The starting design was a nanobody of 122 residues, modelled with all three of its binding loops (CDRs) against a VCBS repeat-containing protein from the Bacteroidota/Chlorobiota group. The structures and binding effects described here, however plausible, were computed and not measured.

Target sequence: MRVFIFLLILLPVNGLAQELPEWARQRLKAHENIFEVNNDFNPIFYVADFDGDDIPDIAIAVKNKLRDNMSGIIFYLGNETYFLAGGANGFGNAGGDFSWVDEWKIFDKEKTYQITFKENGDIEGDEEVLLNNPAISIRQTEGSGGLIYFNGEKFIWIHQGG

Starting design: QVQLQESGGGLVQAGGSLRLSCAASGRITDNMVFGWFRQAPGKEREFVAAVSWGSGTTYNADSVKGRFTISRDNAKNTVSLQMNSLKPEDTAVYYCAAPDLSRGSGNGYDYWGQGTQVTVSS

The predicted pose of the binder on its target:
Amino acid sequence: MRVFIFLLILLPVNGLAQELPEWARQRLKAHENIFEVNNDFNPIFYVADFDGDDIPDIAIAVKNKLRDNMSGIIFYLGNETYFLAGGANGFGNAGGDFSWVDEWKIFDKEKTYQITFKENGDIEGDEEVLLNNPAISIRQTEGSGGLIYFNGEKFIWIHQGG
Amino acid sequence: QVQLQESGGGLVQAGGSLRLSCAASGRITDNMVFGWFRQAPGKEREFVAAVSWGSGTTYNADSVKGRFTISRDNAKNTVSLQMNSLKPEDTAVYYCAAPDLSRGSGNGYDYWGQGTQVTVSS
Repeated sequence: MRVFIFLLILLPVNGLAQELPEWARQRLKAHENIFEVNNDFNPIFYVADFDGDDIPDIAIAVKNKLRDNMSGIIFYLGNETYFLAGGANGFGNAGGDFSWVDEWKIFDKEKTYQITFKENGDIEGDEEVLLNNPAISIRQTEGSGGLIYFNGEKFIWIHQGG
Repeated sequence: QVQLQESGGGLVQAGGSLRLSCAASGRITDNMVFGWFRQAPGKEREFVAAVSWGSGTTYNADSVKGRFTISRDNAKNTVSLQMNSLKPEDTAVYYCAAPDLSRGSGNGYDYWGQGTQVTVSS
């Protein structure tokens, strides 16, 4: 069992690009022709074990400079994979532009819910979802939201509404 | 999967022009970005220019701004690099590349062509 002691994960996360961990700064630099840090998000990044492999990962708020500065979140995983949620990369009911988001944080509880839909798109109800990994919560204050969650294979959107 | 193949490289005199082409095949989506990179012997690979497949928006490295123009043709599934006012320091192998922003691995761009040699003689 690999256990990374990340008491530092609980350290205050600053919203300035210069405070990214060095490894994450290098990962983002490789995509500098596509992304820039989105300082409208506060903080601008979160570090956690998003994919559950005991290696630190990072979620960084970005704008896609090549797609009308659409807002999104780039995940750089410690196993050297990456995923863009939003930023012109459509992501379930969250859409492709996260400019609607005004609150974001780590969600680390073991249970949550998701809104279910009928075939015609109307809300059917909700159902319980069990989580094995921390997720990123994005939402509008007093409005719609959901979780960006790694389900063991890929990142998915868990829609929660208002 | 995306497959990339460059063409159009060759020998050209300083001040001349050359047009590179990158044929893209496989699953190409509007959120993809295609780039040109180059690598001279003994040097690190360097970014040259990028274009959004969906929007056509471009971004050029400072070293080639005003001289190189990247473009794409959605109907032909091609990305092109028009290279004008060529200099000996532009001599390199030029690569077409694209990241997989939905399931990427590695550091930076995931799909690469074989490269095409551009040689600028003085």

Residues are numbered sequentially along each chain, not by an antibody scheme. CDR3 lay along a target strand, its backbone hydrogen-bonding to that strand's Glu80, Tyr82 and Leu84. CDR1 and CDR2 met the target loop bearing Leu66 and Arg67, while the binder's Phe47 and Tyr59 rested on Asn33 in a target helix. Each candidate was made from, and compared with, the best design so far, called the template.

The first candidate carried G108K in CDR3, where the glycine backbone had hydrogen-bonded to target His31 and Tyr82. Predicted binding was greatly diminished. No reliable pose emerged, possibly because a loop held so close to the target had no room for lysine.

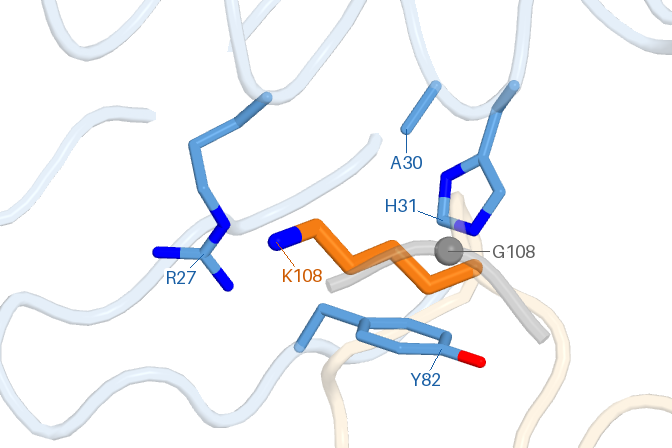
G108K laid onto the template's pose near target Arg27, Ala30, His31 and Tyr82, with the old side chain gray, the new one orange and target residues blue. These views use one predicted model apiece and draw its polar contacts as dashes; the text follows the consensus of the predictions, so the two can differ.

D110Y replaced a CDR3 aspartate that both hydrogen-bonded to target Tyr82 and lay against it. In this variant, the modelled interaction was severely weakened, and the binder could not be placed with confidence. A bulky ring probably could not reproduce the short carboxylate's bond.

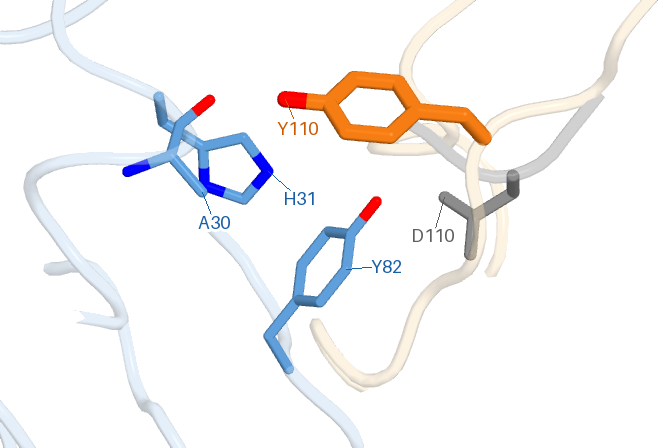
D110Y overlaid on the template's pose, with target Ala30, His31 and Tyr82.

S102T and R103E came together in CDR3. Ser102 had hydrogen-bonded to target Asn89, and Arg103 had only grazed target Tyr82. With these edits, expected affinity fell steeply. There was no dependable pose, and the added branch could not be judged apart from the reversed charge.

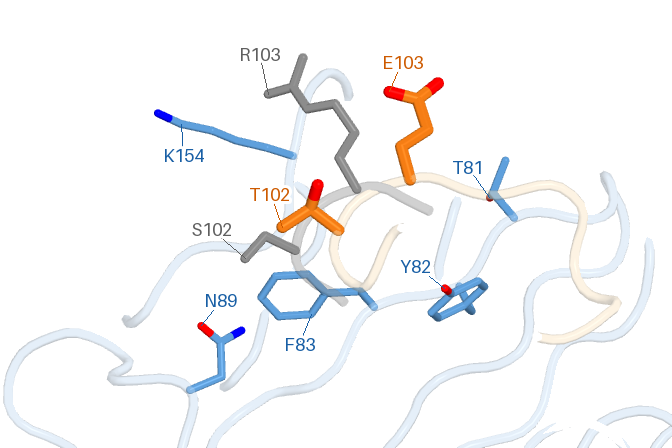
S102T and R103E with target Thr81, Tyr82, Phe83, Asn89 and Lys154.

The next candidate paired S55E with Y59A in CDR2. Ser55 had hydrogen-bonded to the backbone of target Leu66, and Tyr59 had rested on target Asn33. This variant was predicted to be a better binder and became the template. Glu55 lay against target Arg67 and formed a salt bridge with it, though close to the like charge of target Asp68. Ala59 only brushed target Asn33 and Leu66, and binder Ser52 gained a hydrogen bond to the Leu66 backbone. This comparison alone could not credit either edit.

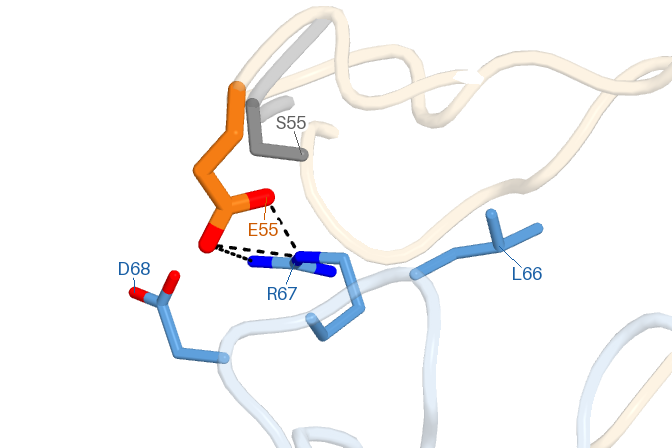
S55E beside target Leu66, Arg67 and Asp68.

G106L altered a CDR3 glycine joined to target Glu80 by backbone-to-backbone hydrogen bonding. Computed binding dropped sharply, leaving no trustworthy pose. Glycine can adopt backbone angles unfavorable to leucine, and the pairing may have depended on them.

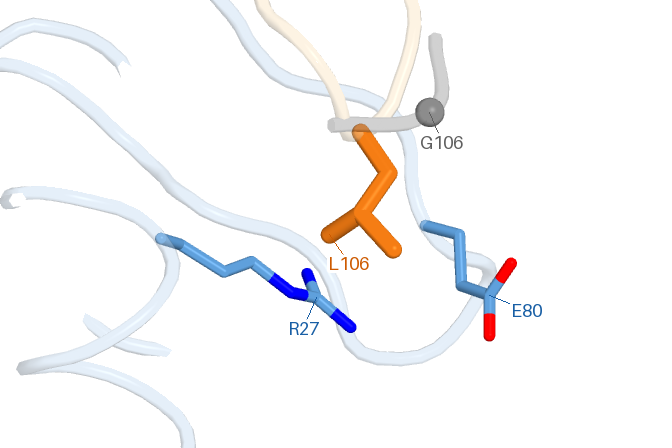
G106L near target Arg27 and Glu80.

V33E in CDR1 was combined with G104R in CDR3. Val33 had nestled against target Ile34 and Leu66, and Gly104 had paired its backbone with target Tyr82. The predicted interaction was much weaker, and the model settled on no convincing arrangement. Either a charge in a hydrophobic contact or a long side chain on the paired backbone could have been responsible.

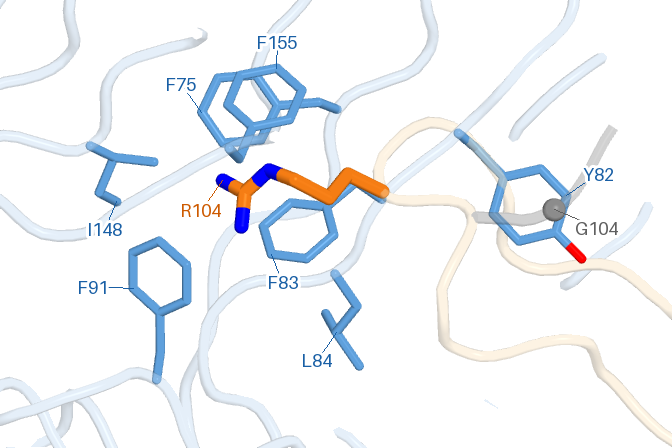
G104R superposed on the template's pose, with target residues including Tyr82, Phe83, Leu84 and Phe91.

R103E was then made alone, at the arginine that grazed target Tyr82. Affinity was expected to decrease. Glu103 touched Tyr82 just as lightly, so the contacts did not explain the loss.

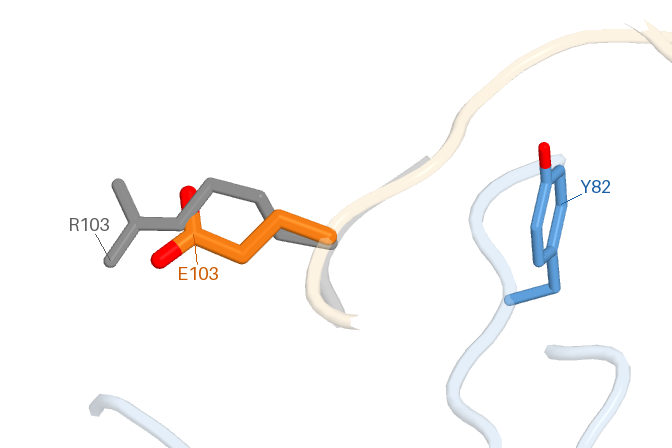
R103E next to target Tyr82.

L101M and S105T followed in CDR3. Leu101 had packed against target Phe35 and Leu84 and paired its backbone with Leu84, while Ser105 had leaned on target Thr81. The candidate was modelled as a worse binder than the template. Met101 kept the leucine's contacts and also reached target Ile34, whereas Thr105 only skimmed target Glu80, Thr81 and Tyr82. The cost could have come from either position.

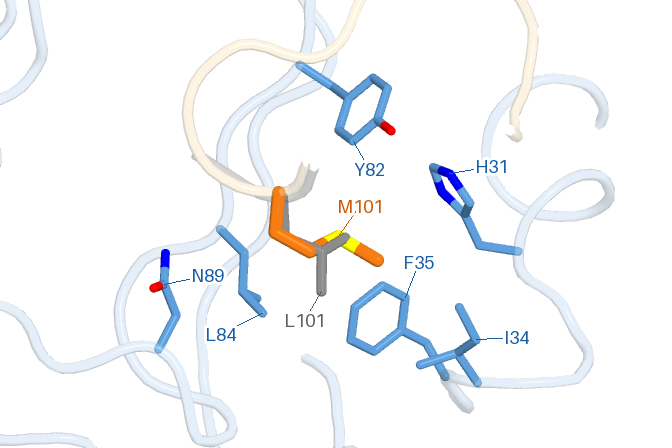
L101M among target His31, Ile34, Phe35, Tyr82, Leu84 and Asn89.

A59F was tried with N107D. Ala59 had brushed target Asn33 and Leu66, and Asn107 of CDR3 had made faint contact with target Ala30. Predicted binding was diminished. Phe59 put a ring back against Asn33, and Asp107 remained marginal to Ala30. The restored packing thus brought no net benefit in this pair.

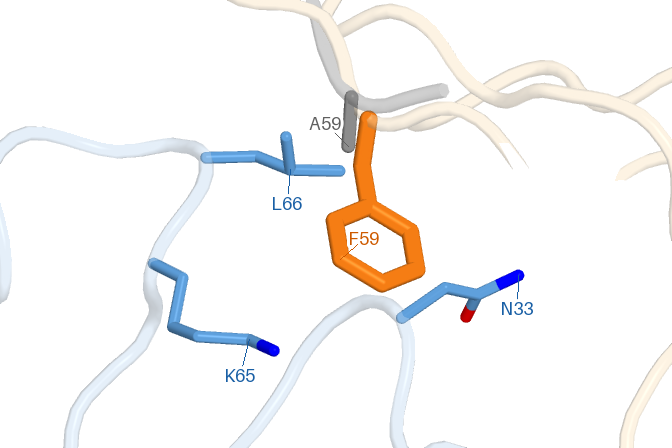
A59F with target Asn33, Lys65 and Leu66.

E55S restored the original serine in place of the glutamate that bridged to target Arg67 near Asp68. The computed interaction was strengthened, and this candidate became the template. Ser55 regained its hydrogen bond to the target Leu66 backbone, while binder Ser52 lost its own. Repulsion from Asp68 may have offset the salt bridge, making a small neutral donor the better fit. The template now differed from the start only by Y59A, which identified that edit as the useful half of the earlier pair.

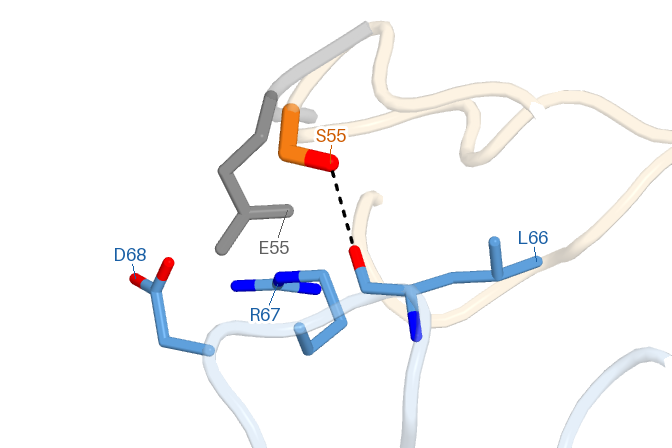
E55S beside target Leu66, Arg67 and Asp68.

S105E changed a serine that, in this template, only skimmed target Glu80, Thr81 and Tyr82. Expected affinity stayed about the same, and the template was retained. Glu105 touched the same residues just as slightly, suggesting that it pointed mostly toward solvent.

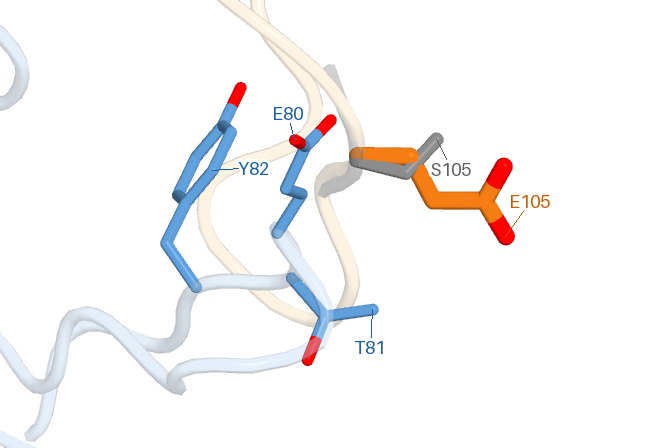
S105E alongside target Glu80, Thr81 and Tyr82.

R103I replaced the arginine, which now lay at the fringe of target Thr81, Tyr82 and Glu153. This variant was predicted to be a far worse binder. Ile103 kept only a slight contact with Tyr82, and binder Asp110 no longer packed against that residue. Since glutamate had also fared poorly here, arginine may have supported the loop's shape or offered a favorable charge near Glu153.

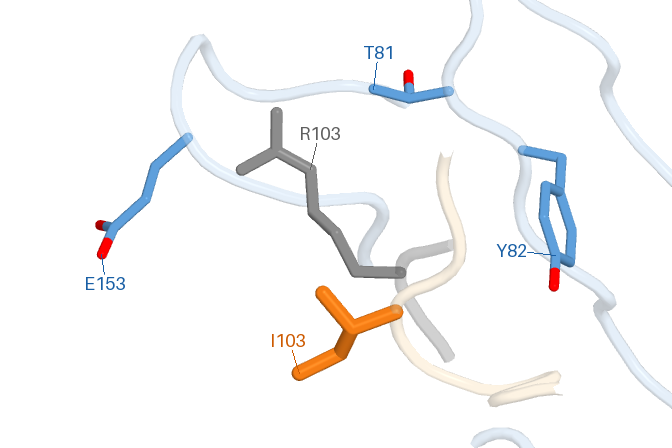
R103I with target Thr81, Tyr82 and Glu153.

G108T returned to the glycine whose backbone bonded to target His31 and Tyr82. Modelled binding was greatly reduced, with no credible pose. Threonine is much smaller than lysine and uncharged, so the two results suggested a need for glycine's compactness or backbone freedom.

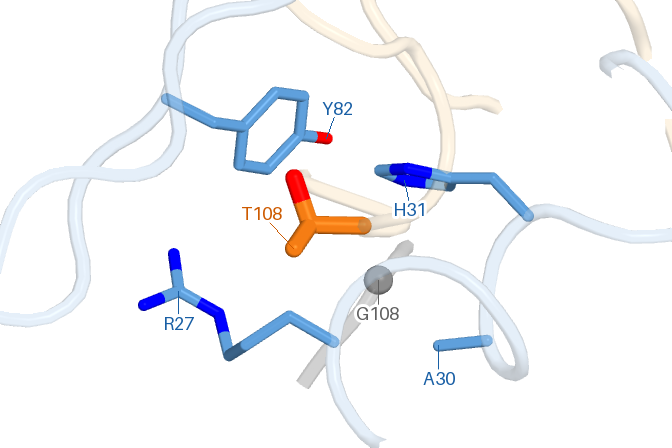
G108T laid onto the template's pose near target Arg27, Ala30, His31 and Tyr82.

N107D was next made alone, at the asparagine in faint contact with target Ala30. The predicted interaction was strengthened, and the edit entered the template. Asp107 touched Ala30 no more firmly, so the contacts left the gain unexplained. The result cast suspicion on Phe59 in the earlier pair, although that candidate had also carried Glu55.

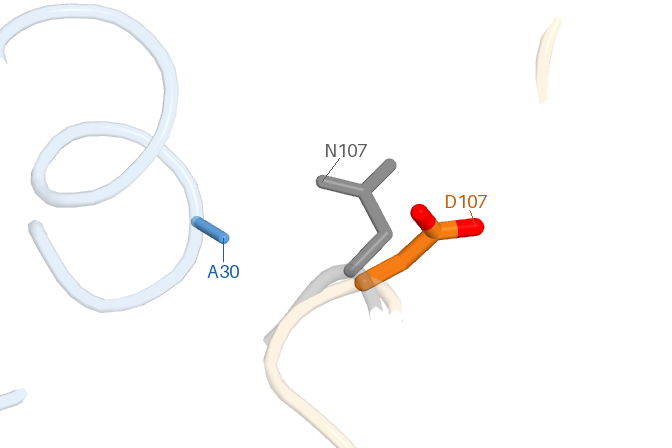
N107D near target Ala30.

R103E was repeated on the new template, where Arg103 again grazed target Tyr82. This time, expected affinity fell steeply. Glu103 still brushed Tyr82, but the binder's pose shifted, consistent with arginine having an indirect role in positioning CDR3.

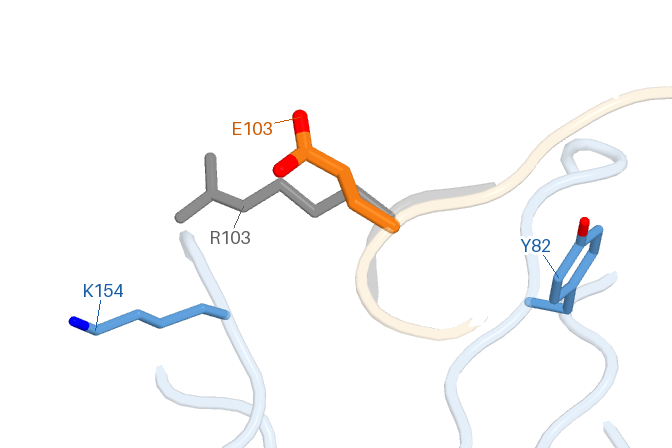
R103E with target Tyr82 and Lys154.

L101M was also made alone, replacing the leucine seated on target Phe35 and Leu84. The variant was computed to bind less well than the template. Met101 again preserved the packing and the backbone bond to Leu84 while adding contact with target Ile34. Branched leucine probably fitted this hydrophobic patch more snugly than the more flexible methionine.

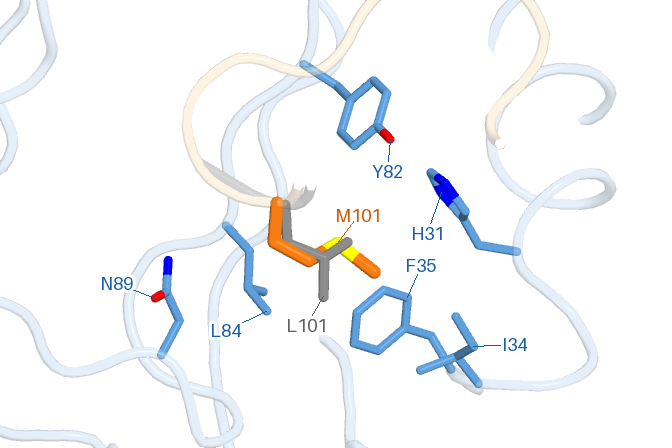
L101M among target His31, Ile34, Phe35, Tyr82, Leu84 and Asn89.

The best design overall carried just Y59A and N107D. It was predicted to bind far better than the start, although confidence in its modelled interface was only moderate.

Final design: QVQLQESGGGLVQAGGSLRLSCAASGRITDNMVFGWFRQAPGKEREFVAAVSWGSGTTANADSVKGRFTISRDNAKNTVSLQMNSLKPEDTAVYYCAAPDLSRGSGDGYDYWGQGTQVTVSS

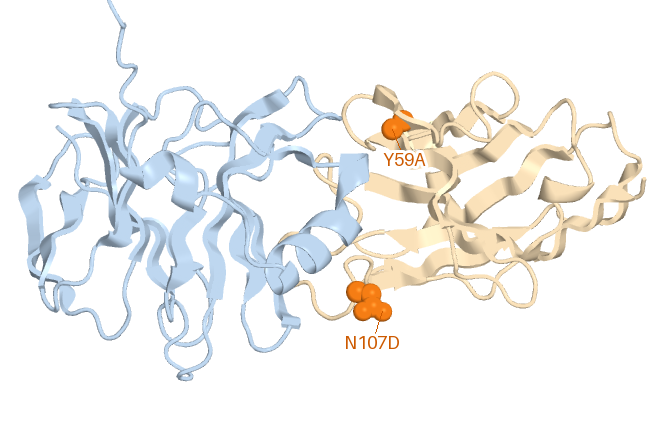
The whole final complex, with the target pale blue, the binder pale orange and the side chains changed by Y59A and N107D as orange spheres.

The predictions favored a binder whose CDR3 backbone followed the target strand from Glu80 to Leu84, with Tyr82 at the center of the interface. On the binder, this meant glycine at 106 and 108, and probably at 104, which was only changed in a pair. It also meant leucine at 101 against target Phe35 and Leu84, aspartate at 110 against target Tyr82, and arginine at 103 despite its slight contacts. Aspartate was preferred to asparagine at 107, and position 105 tolerated glutamate.

Outside CDR3, the favored binder kept hydrophobic Val33 against target Ile34 and Leu66, a small hydrogen-bond donor at 55 for the target Leu66 backbone, and alanine at 59. The changes to avoid, by these predictions, were side chains on the contacting CDR3 glycines, an aromatic ring at 110 or 59, an acidic or hydrophobic replacement for Arg103, methionine at 101, and glutamate at 55 beside target Asp68.